# Fitting a nanobody to a helical face of a GrpB family protein

The site on this GrpB family protein posed a mixed chemical problem. Its largely helical surface set aromatic and aliphatic side chains beside charged ones, so a binder had to cover greasy patches without burying a charge and leaving it unpartnered. Structures and binding effects alike came from computational prediction, so they are plausible estimates rather than measurements.

Target sequence: MKQVMIVPYDSIWQHLYIGEKKRVLQKLKNISGIHHIGSTAVPGMDARATIDIAVEVKRDIEALELAELGYYLICQEPRYKVYATKDHQFHLFVYNEADEELLKRIKLRDYFRTFSSERDRYSTFKWELARIYPFDFSSYKRARDIFLTVVEVKAMNWNELSEIQKLG

Starting nanobody (VHH): QVKLQQSGGGLVQPGGSLRLSCAASESIFIGDSMGWYRQAPGNQRELVATIFFGAFINYADSVKGRFTISRDNAKNTVYLQMNNLEPGDTAVYYCNLVRFLSRGRYDDYWGQGTQVTVSS

A model of the two together, with the target as the first chain:
């Protein structure tokens, strides 16, 4: 029974992403976009300490190439595949170029980077979920995903002109 | 220190209803998690329901559809409406407030407990 582990934001996460991005781009040549996504991509956001990386490809990546980087398939969804390193320090999400679901994840990341009060609400919510579901990741994830659905609506309706007015 | 004063509870027949109330001694913050837990003799205390940010509600599977949590911030009060009560709902019910601090720390406040007994 694995414990749901939230930790305070750690600035090392950006450095880990940068190092892994370099390693991925040196090996995989058909990548048209690469992004730091998920909670570790948002300065000041408390999270589970897994670095989520999304790549955009025109054609699928061969399993052998990913295995040579130490990545193994852990999940296949209709719009993306997820690979992880053995220690789950890195998760690699493989999307087709300009996938609409990926664009939503990037917009959500940018929303949290912009609105610190929303970031702090989500951090607190994750701590609460880890408190009430400490050994039940399924319940944790389900409740978290409901919260993110609400925030996603805000993020997709977010207008940069509105943001400029707020910053003023 | 936040103090939680519970009211309601008592003896009810199966299929009956009760409403529990829990009033806080000071203002409830939007970021506070409020909830209800219960403990039957010989068992561990278990989650019944939580309400967070006024809108994010979690229920134990055993009470979904029968119990409703709500809060009235103007009265600094959280409620648990319990319908279609069953003998298995017999327990001492505890109100809980969790006030989050920084870096995952929190203060944890509990009401005094109130007995709910569903007689067969």

Residues were numbered sequentially along each chain, not by an antibody scheme. Each round made substitutions in the nanobody and compared the result with the working design, the best one up to that point.

## Round 1: F53Y/G104I

Binder Phe53, in CDR2, rested against target Arg121, while Gly104, in CDR3, grazed target Trp127. F53Y/G104I was predicted to destabilize the complex severely and was dropped. No reliable pose emerged, so neither the added hydroxyl nor the lost glycine flexibility could be singled out.

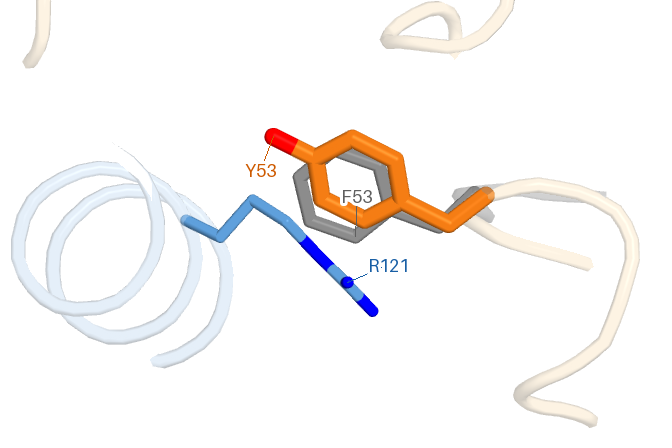
F53Y beside target Arg121, with the old side chain gray, the new one orange and target residues blue. Each close-up shows one of several predicted models, with close polar atoms joined by dashes; the text goes by what most predictions agree on, which may be fewer bonds.

## Round 2: T50A/F56R

In CDR2, Thr50 lay at the fringe of target Glu128, Arg131 and Ile132, and Phe56 sat on target Phe125, Phe147 and Val150. The prediction for T50A/F56R was a strongly destabilized complex, and the starting design stayed. The variant could not be placed with confidence. A charge on that hydrophobic patch was a plausible cause, though T50A may have contributed.

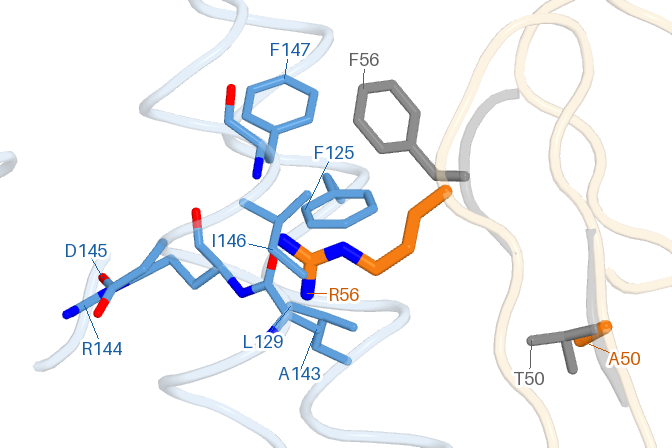
T50A/F56R laid onto the earlier pose, near target Phe125, Leu129, Ala143 and Phe147.

## Round 3: A55E

Ala55, in CDR2, had no consistent contact with the target. A55E was predicted to stabilize the complex and entered the working design. The glutamate formed a salt bridge with target Arg121, probably adding an attraction at the rim without sacrificing existing packing.

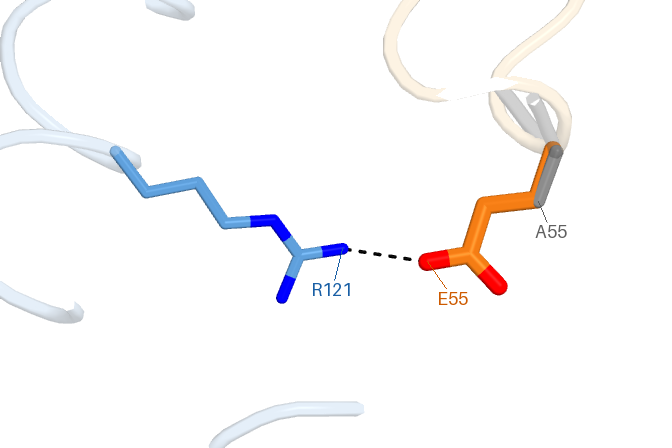
A55E and target Arg121.

## Round 4: F56R/V98L

Binder Phe56 covered target Phe125 and Phe147, and Val98, in CDR3, leaned on target Arg131. A large predicted destabilization ruled out F56R/V98L. Again there was no trustworthy pose. Sharing F56R with round 2 strengthened the suspicion that arginine suited the aromatic patch poorly, although it was never tested alone.

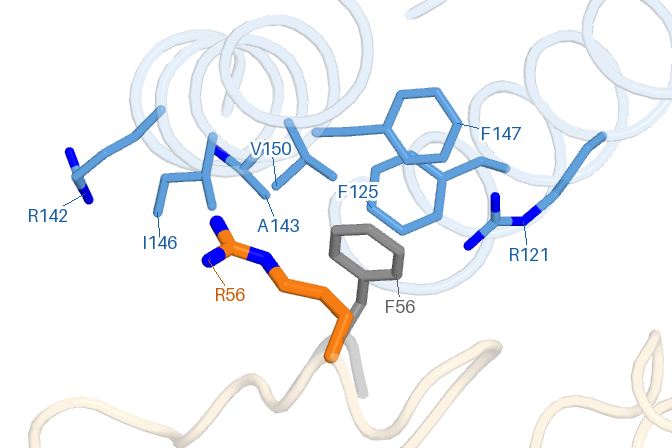
F56R laid onto the earlier pose, among target residues including Phe125, Phe147 and Val150.

## Round 5: F100W/R103G

In CDR3, Phe100 lay across target Thr124, Trp127 and Glu128, and Arg103 met Pro8 in a target loop. Together, F100W/R103G were predicted to stabilize the complex, and both were carried forward. Trp100 kept the old contacts and also reached target Arg131, while Gly103 only skimmed target Pro8, Asp46 and Trp127. The larger ring may have covered the helix better, or glycine may have relaxed the loop.

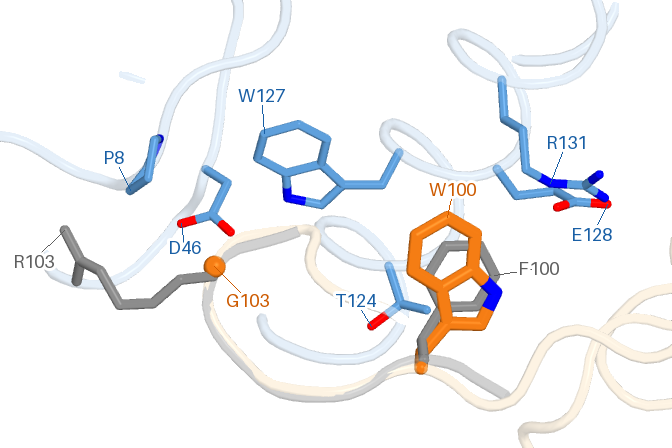
F100W/R103G with target Pro8, Asp46, Thr124, Trp127, Glu128 and Arg131.

## Round 6: N58I

Asn58, in CDR2, nestled against target Ile132 and Tyr133. N58I left predicted stability essentially unchanged and was not adopted. Isoleucine made only glancing contact with target Leu129, Ile132, Tyr133 and Ala143, and binder Phe56 lost its packing on target Phe125. Extra hydrophobicity apparently bought little without a close fit.

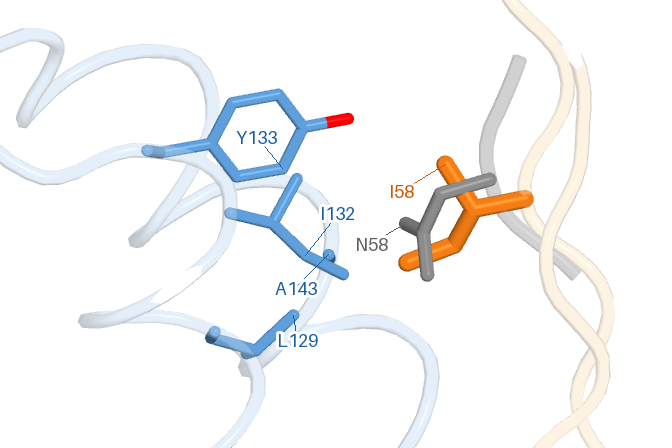
N58I near target Leu129, Ile132, Tyr133 and Ala143.

## Round 7: F52G/F56Y

In CDR2, Phe52 covered target Thr124, Phe125 and Glu128, while Phe56 occupied the target's Phe125, Phe147 and Val150 patch. F52G/F56Y was predicted to destabilize the complex sharply and was discarded. It gave no dependable pose. Removing one ring could have left a cavity, and the hydroxyl on the other could have been costly to bury.

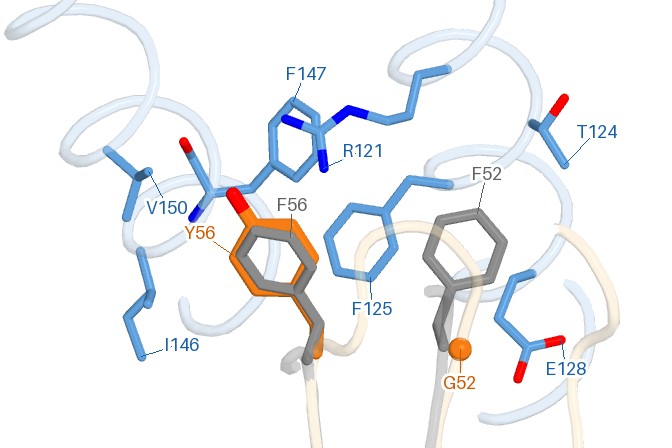
F52G/F56Y laid onto the earlier pose, near target Thr124, Phe125, Glu128, Phe147 and Val150.

## Round 8: T50Y

Binder Thr50 only brushed target Glu128, Arg131 and Ile132. With T50Y, the complex was predicted to be less stable, so threonine stayed. Tyrosine pressed against target Glu128 and Arg131 and hydrogen-bonded to the latter, but binder Val98 lost its contact with that arginine. The bulky ring may have disturbed more than it added.

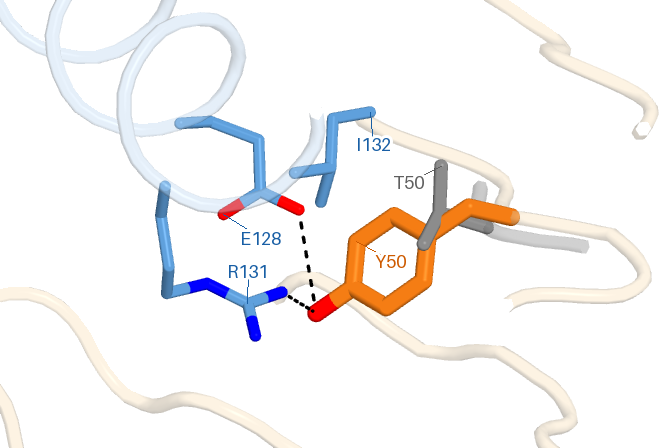
T50Y with target Glu128, Arg131 and Ile132.

## Round 9: G31L

Gly31, in CDR1, made no lasting target contact. G31L was predicted to destabilize the complex greatly and was set aside. With no credible pose, contacts could not explain the result. Leucine may have crowded this version of the interface or altered the loop's shape.

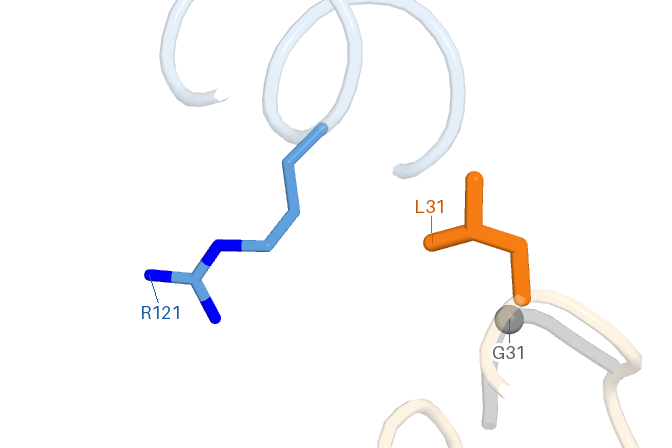
G31L laid onto the earlier pose, near target Arg121.

## Round 10: Y59H/G104L

Tyr59, in CDR2, lightly touched target Tyr133, as binder Gly104 did target Trp127. Y59H/G104L brought a large predicted destabilization and was not kept. His59 still grazed target Tyr133, Leu104 settled on target Pro8 and Trp127, and binder Phe53 gained contact with target Phe125 and Phe147. These gains did not explain the loss. Together with round 1, it hinted that CDR3 needed glycine at 104, though both tests included another substitution.

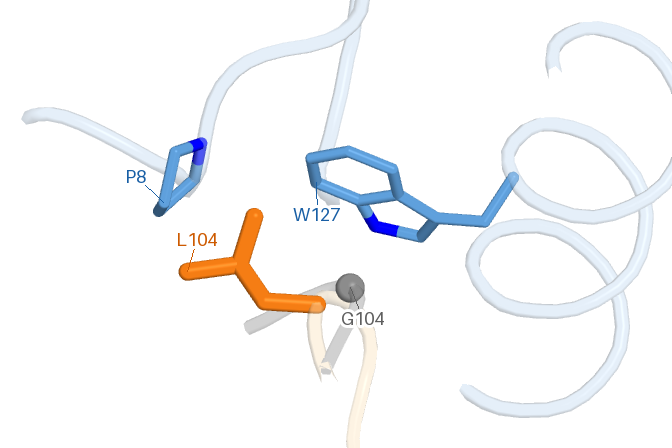
G104L beside target Pro8 and Trp127.

## Round 11: F52I/I57T

Binder Phe52 lay on target Thr124, Phe125 and Glu128, while Ile57, also in CDR2, had no regular target partner. F52I/I57T was predicted to stabilize the complex, and the working design took both substitutions.

Ile52 retained target Phe125 and Glu128, and Thr57 remained out of steady contact. Binder Phe53 now also met target Thr124 and Phe125, and Ser33, in CDR1, gained a hydrogen bond to target Arg131. The salt bridge from binder Glu55 disappeared. The smaller side chain at 52 may have let its neighbors settle closer, but an effect of Thr57 on the loop could not be excluded.

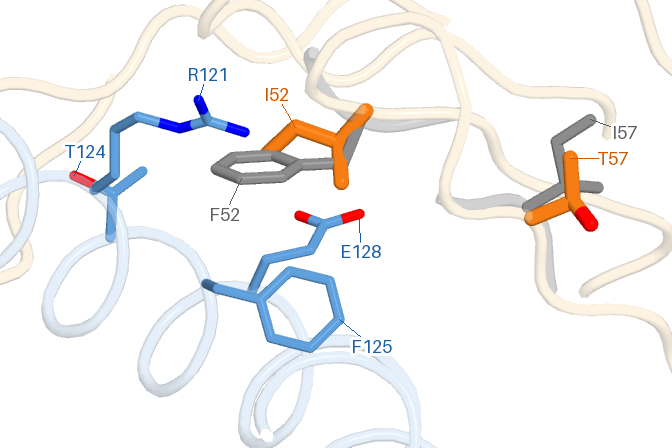
F52I/I57T with target Arg121, Thr124, Phe125 and Glu128.

## Round 12: I52F/W100H

Binder Ile52 contacted target Phe125 and Glu128. Binder Trp100 spanned target Thr124, Trp127, Glu128 and Arg131, now with a hydrogen bond to Glu128. The prediction was that I52F/W100H destabilized the complex, and neither was retained.

His100 kept the hydrogen bond but fell short of target Arg131. Phe52 regained target Thr124 as binder Phe53 lost it, and binder Ser33 packed on target Glu128 but lost its bond to Arg131. Weaker engagement of that arginine was a possible reason, with neither substitution isolated.

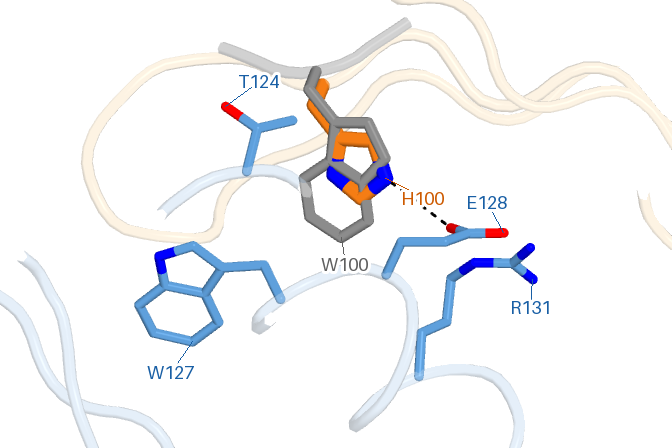
W100H with target Thr124, Trp127, Glu128 and Arg131.

## Round 13: F53L

Binder Phe53 rested on target Arg121, Thr124 and Phe125. F53L was predicted to destabilize the complex, so phenylalanine remained.

Leucine touched the same residues, the binder's Glu55 salt bridge returned, and its Thr50 replaced Asn58 against target Ile132. However, binder Ser33 traded its hydrogen bonds to target Glu128 and Arg131 for simple packing on Glu128. The flat ring seemed to help hold the binder in position for those bonds.

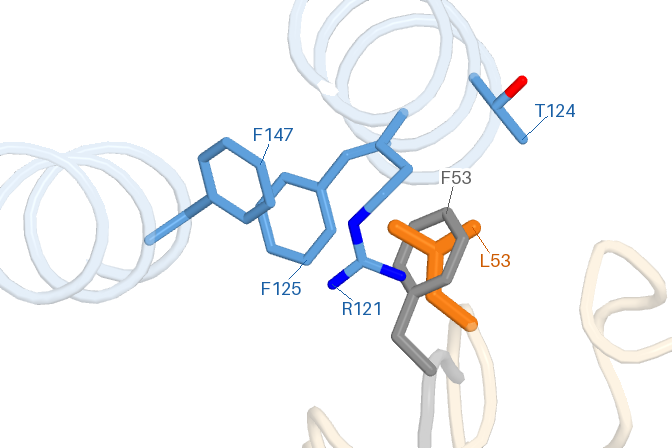
F53L with target Arg121, Thr124, Phe125 and Phe147.

## Round 14: G31L/F53L

Binder Gly31 now skimmed target Thr124, and Phe53 lay against target Arg121, Thr124 and Phe125. Predicted destabilization also kept G31L/F53L out of the working design.

Leu31 reached target Arg121 and Thr124, while Leu53 kept Arg121 and Phe125. The shifts at binder Ser33, Thr50 and Glu55 recurred, and binder Asn58 lost a hydrogen bond to target Tyr133. The resemblance to round 13 suggested that F53L accounted for much of the loss. Leu31 appeared less disruptive here than in round 9, perhaps because smaller residues at 52 and 53 left room.

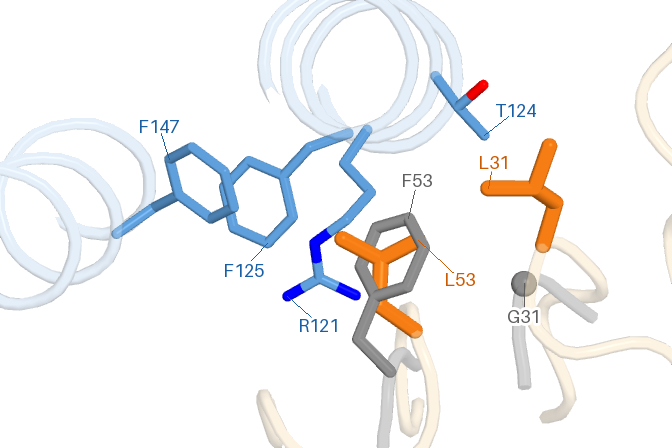
G31L/F53L with target Arg121, Thr124, Phe125 and Phe147.

## Round 15: S33A/N58Y

Binder Ser33 hydrogen-bonded to target Glu128 and Arg131. Binder Asn58 sat against target Ile132 and Tyr133, hydrogen-bonding to the latter. S33A/N58Y was predicted to destabilize the complex heavily and was rejected. Ala33 merely packed on target Glu128, and Tyr58 lay against target Phe125 and Ala143 instead. Lost polar bonds and a displaced, bulky ring could both have mattered.

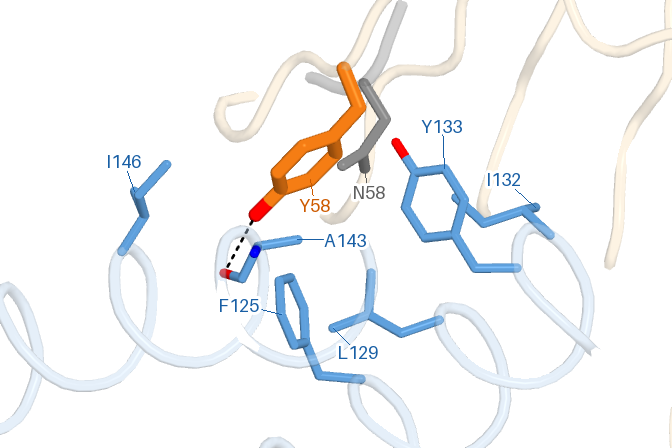
N58Y among target Phe125, Leu129, Ile132, Tyr133, Ala143 and Ile146.

## Round 16: F53L/N58I

Binder Phe53 covered target Arg121, Thr124 and Phe125, and Asn58 contacted target Ile132 and hydrogen-bonded to Tyr133. F53L/N58I was predicted neither to stabilize nor to destabilize the complex appreciably, and the working design stood.

Leu53 kept the same partners, and Ile58 packed only on target Tyr133. Binder Ser33 again exchanged its hydrogen bonds for packing, the Glu55 salt bridge returned, and framework Lys64 no longer lay near the like charge of target Arg142. N58I thus seemed to offset the cost of F53L, possibly by easing that repulsion.

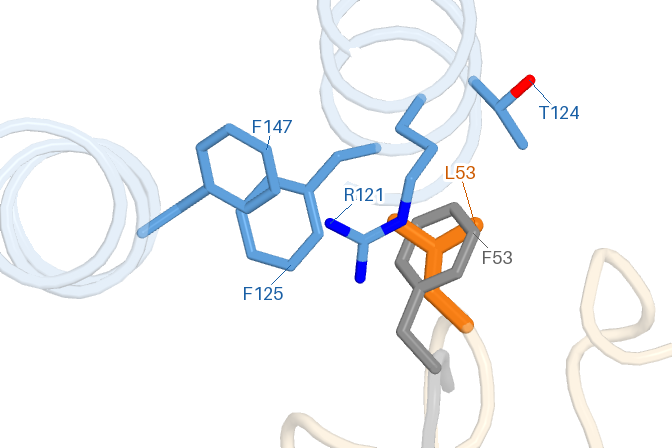
F53L near target Arg121, Thr124, Phe125 and Phe147.

## The final design

The best design was the one from round 11, carrying F52I/A55E/I57T/F100W/R103G. Its interface was modelled with confidence, and its complex was predicted to be far more stable than the starting one.

Final nanobody: QVKLQQSGGGLVQPGGSLRLSCAASESIFIGDSMGWYRQAPGNQRELVATIIFGEFTNYADSVKGRFTISRDNAKNTVYLQMNNLEPGDTAVYYCNLVRWLSGGRYDDYWGQGTQVTVSS

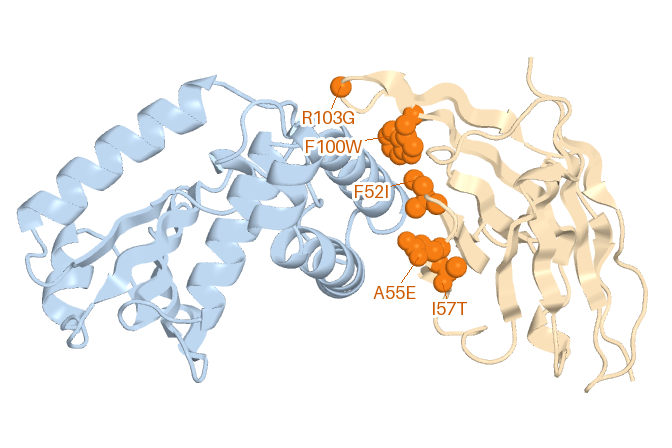
The final complex, with the target pale blue, the binder pale orange and side chains that differ from the start as orange spheres.

## What this target wants

The predictions favored hydrophobic CDR2 side chains around target Phe125: isoleucine at binder position 52, and phenylalanine at 53 and at 56, which also covered target Phe147 and Val150. In CDR3, they favored a broad ring, Trp100, over target Thr124, Trp127, Glu128 and Arg131. The evidence for 52, 56 and 100 came only from paired substitutions.

The target's Glu128 and Arg131 appeared to want polar partners set within that packing. Binder Ser33 hydrogen-bonded to both, Trp100 to Glu128 and framework Tyr37 to Arg131, which binder Val98 and Tyr106 also flanked. At the edges, binder position 58 accepted asparagine or isoleucine near target Tyr133. Glutamate at 55 was favored when introduced, although its salt bridge did not persist in the final model.

The predictions argued against tyrosine at binder position 50, leucine at 31 and leucine alone at 53. Less certainly, they disfavored arginine or tyrosine at 56, stripping the side chain from 52 or the hydroxyl from 33, and bulk at 104. Added contacts did not ensure a better prediction, and the favored designs generally combined close hydrophobic packing with intact hydrogen bonds to the target's charged pair.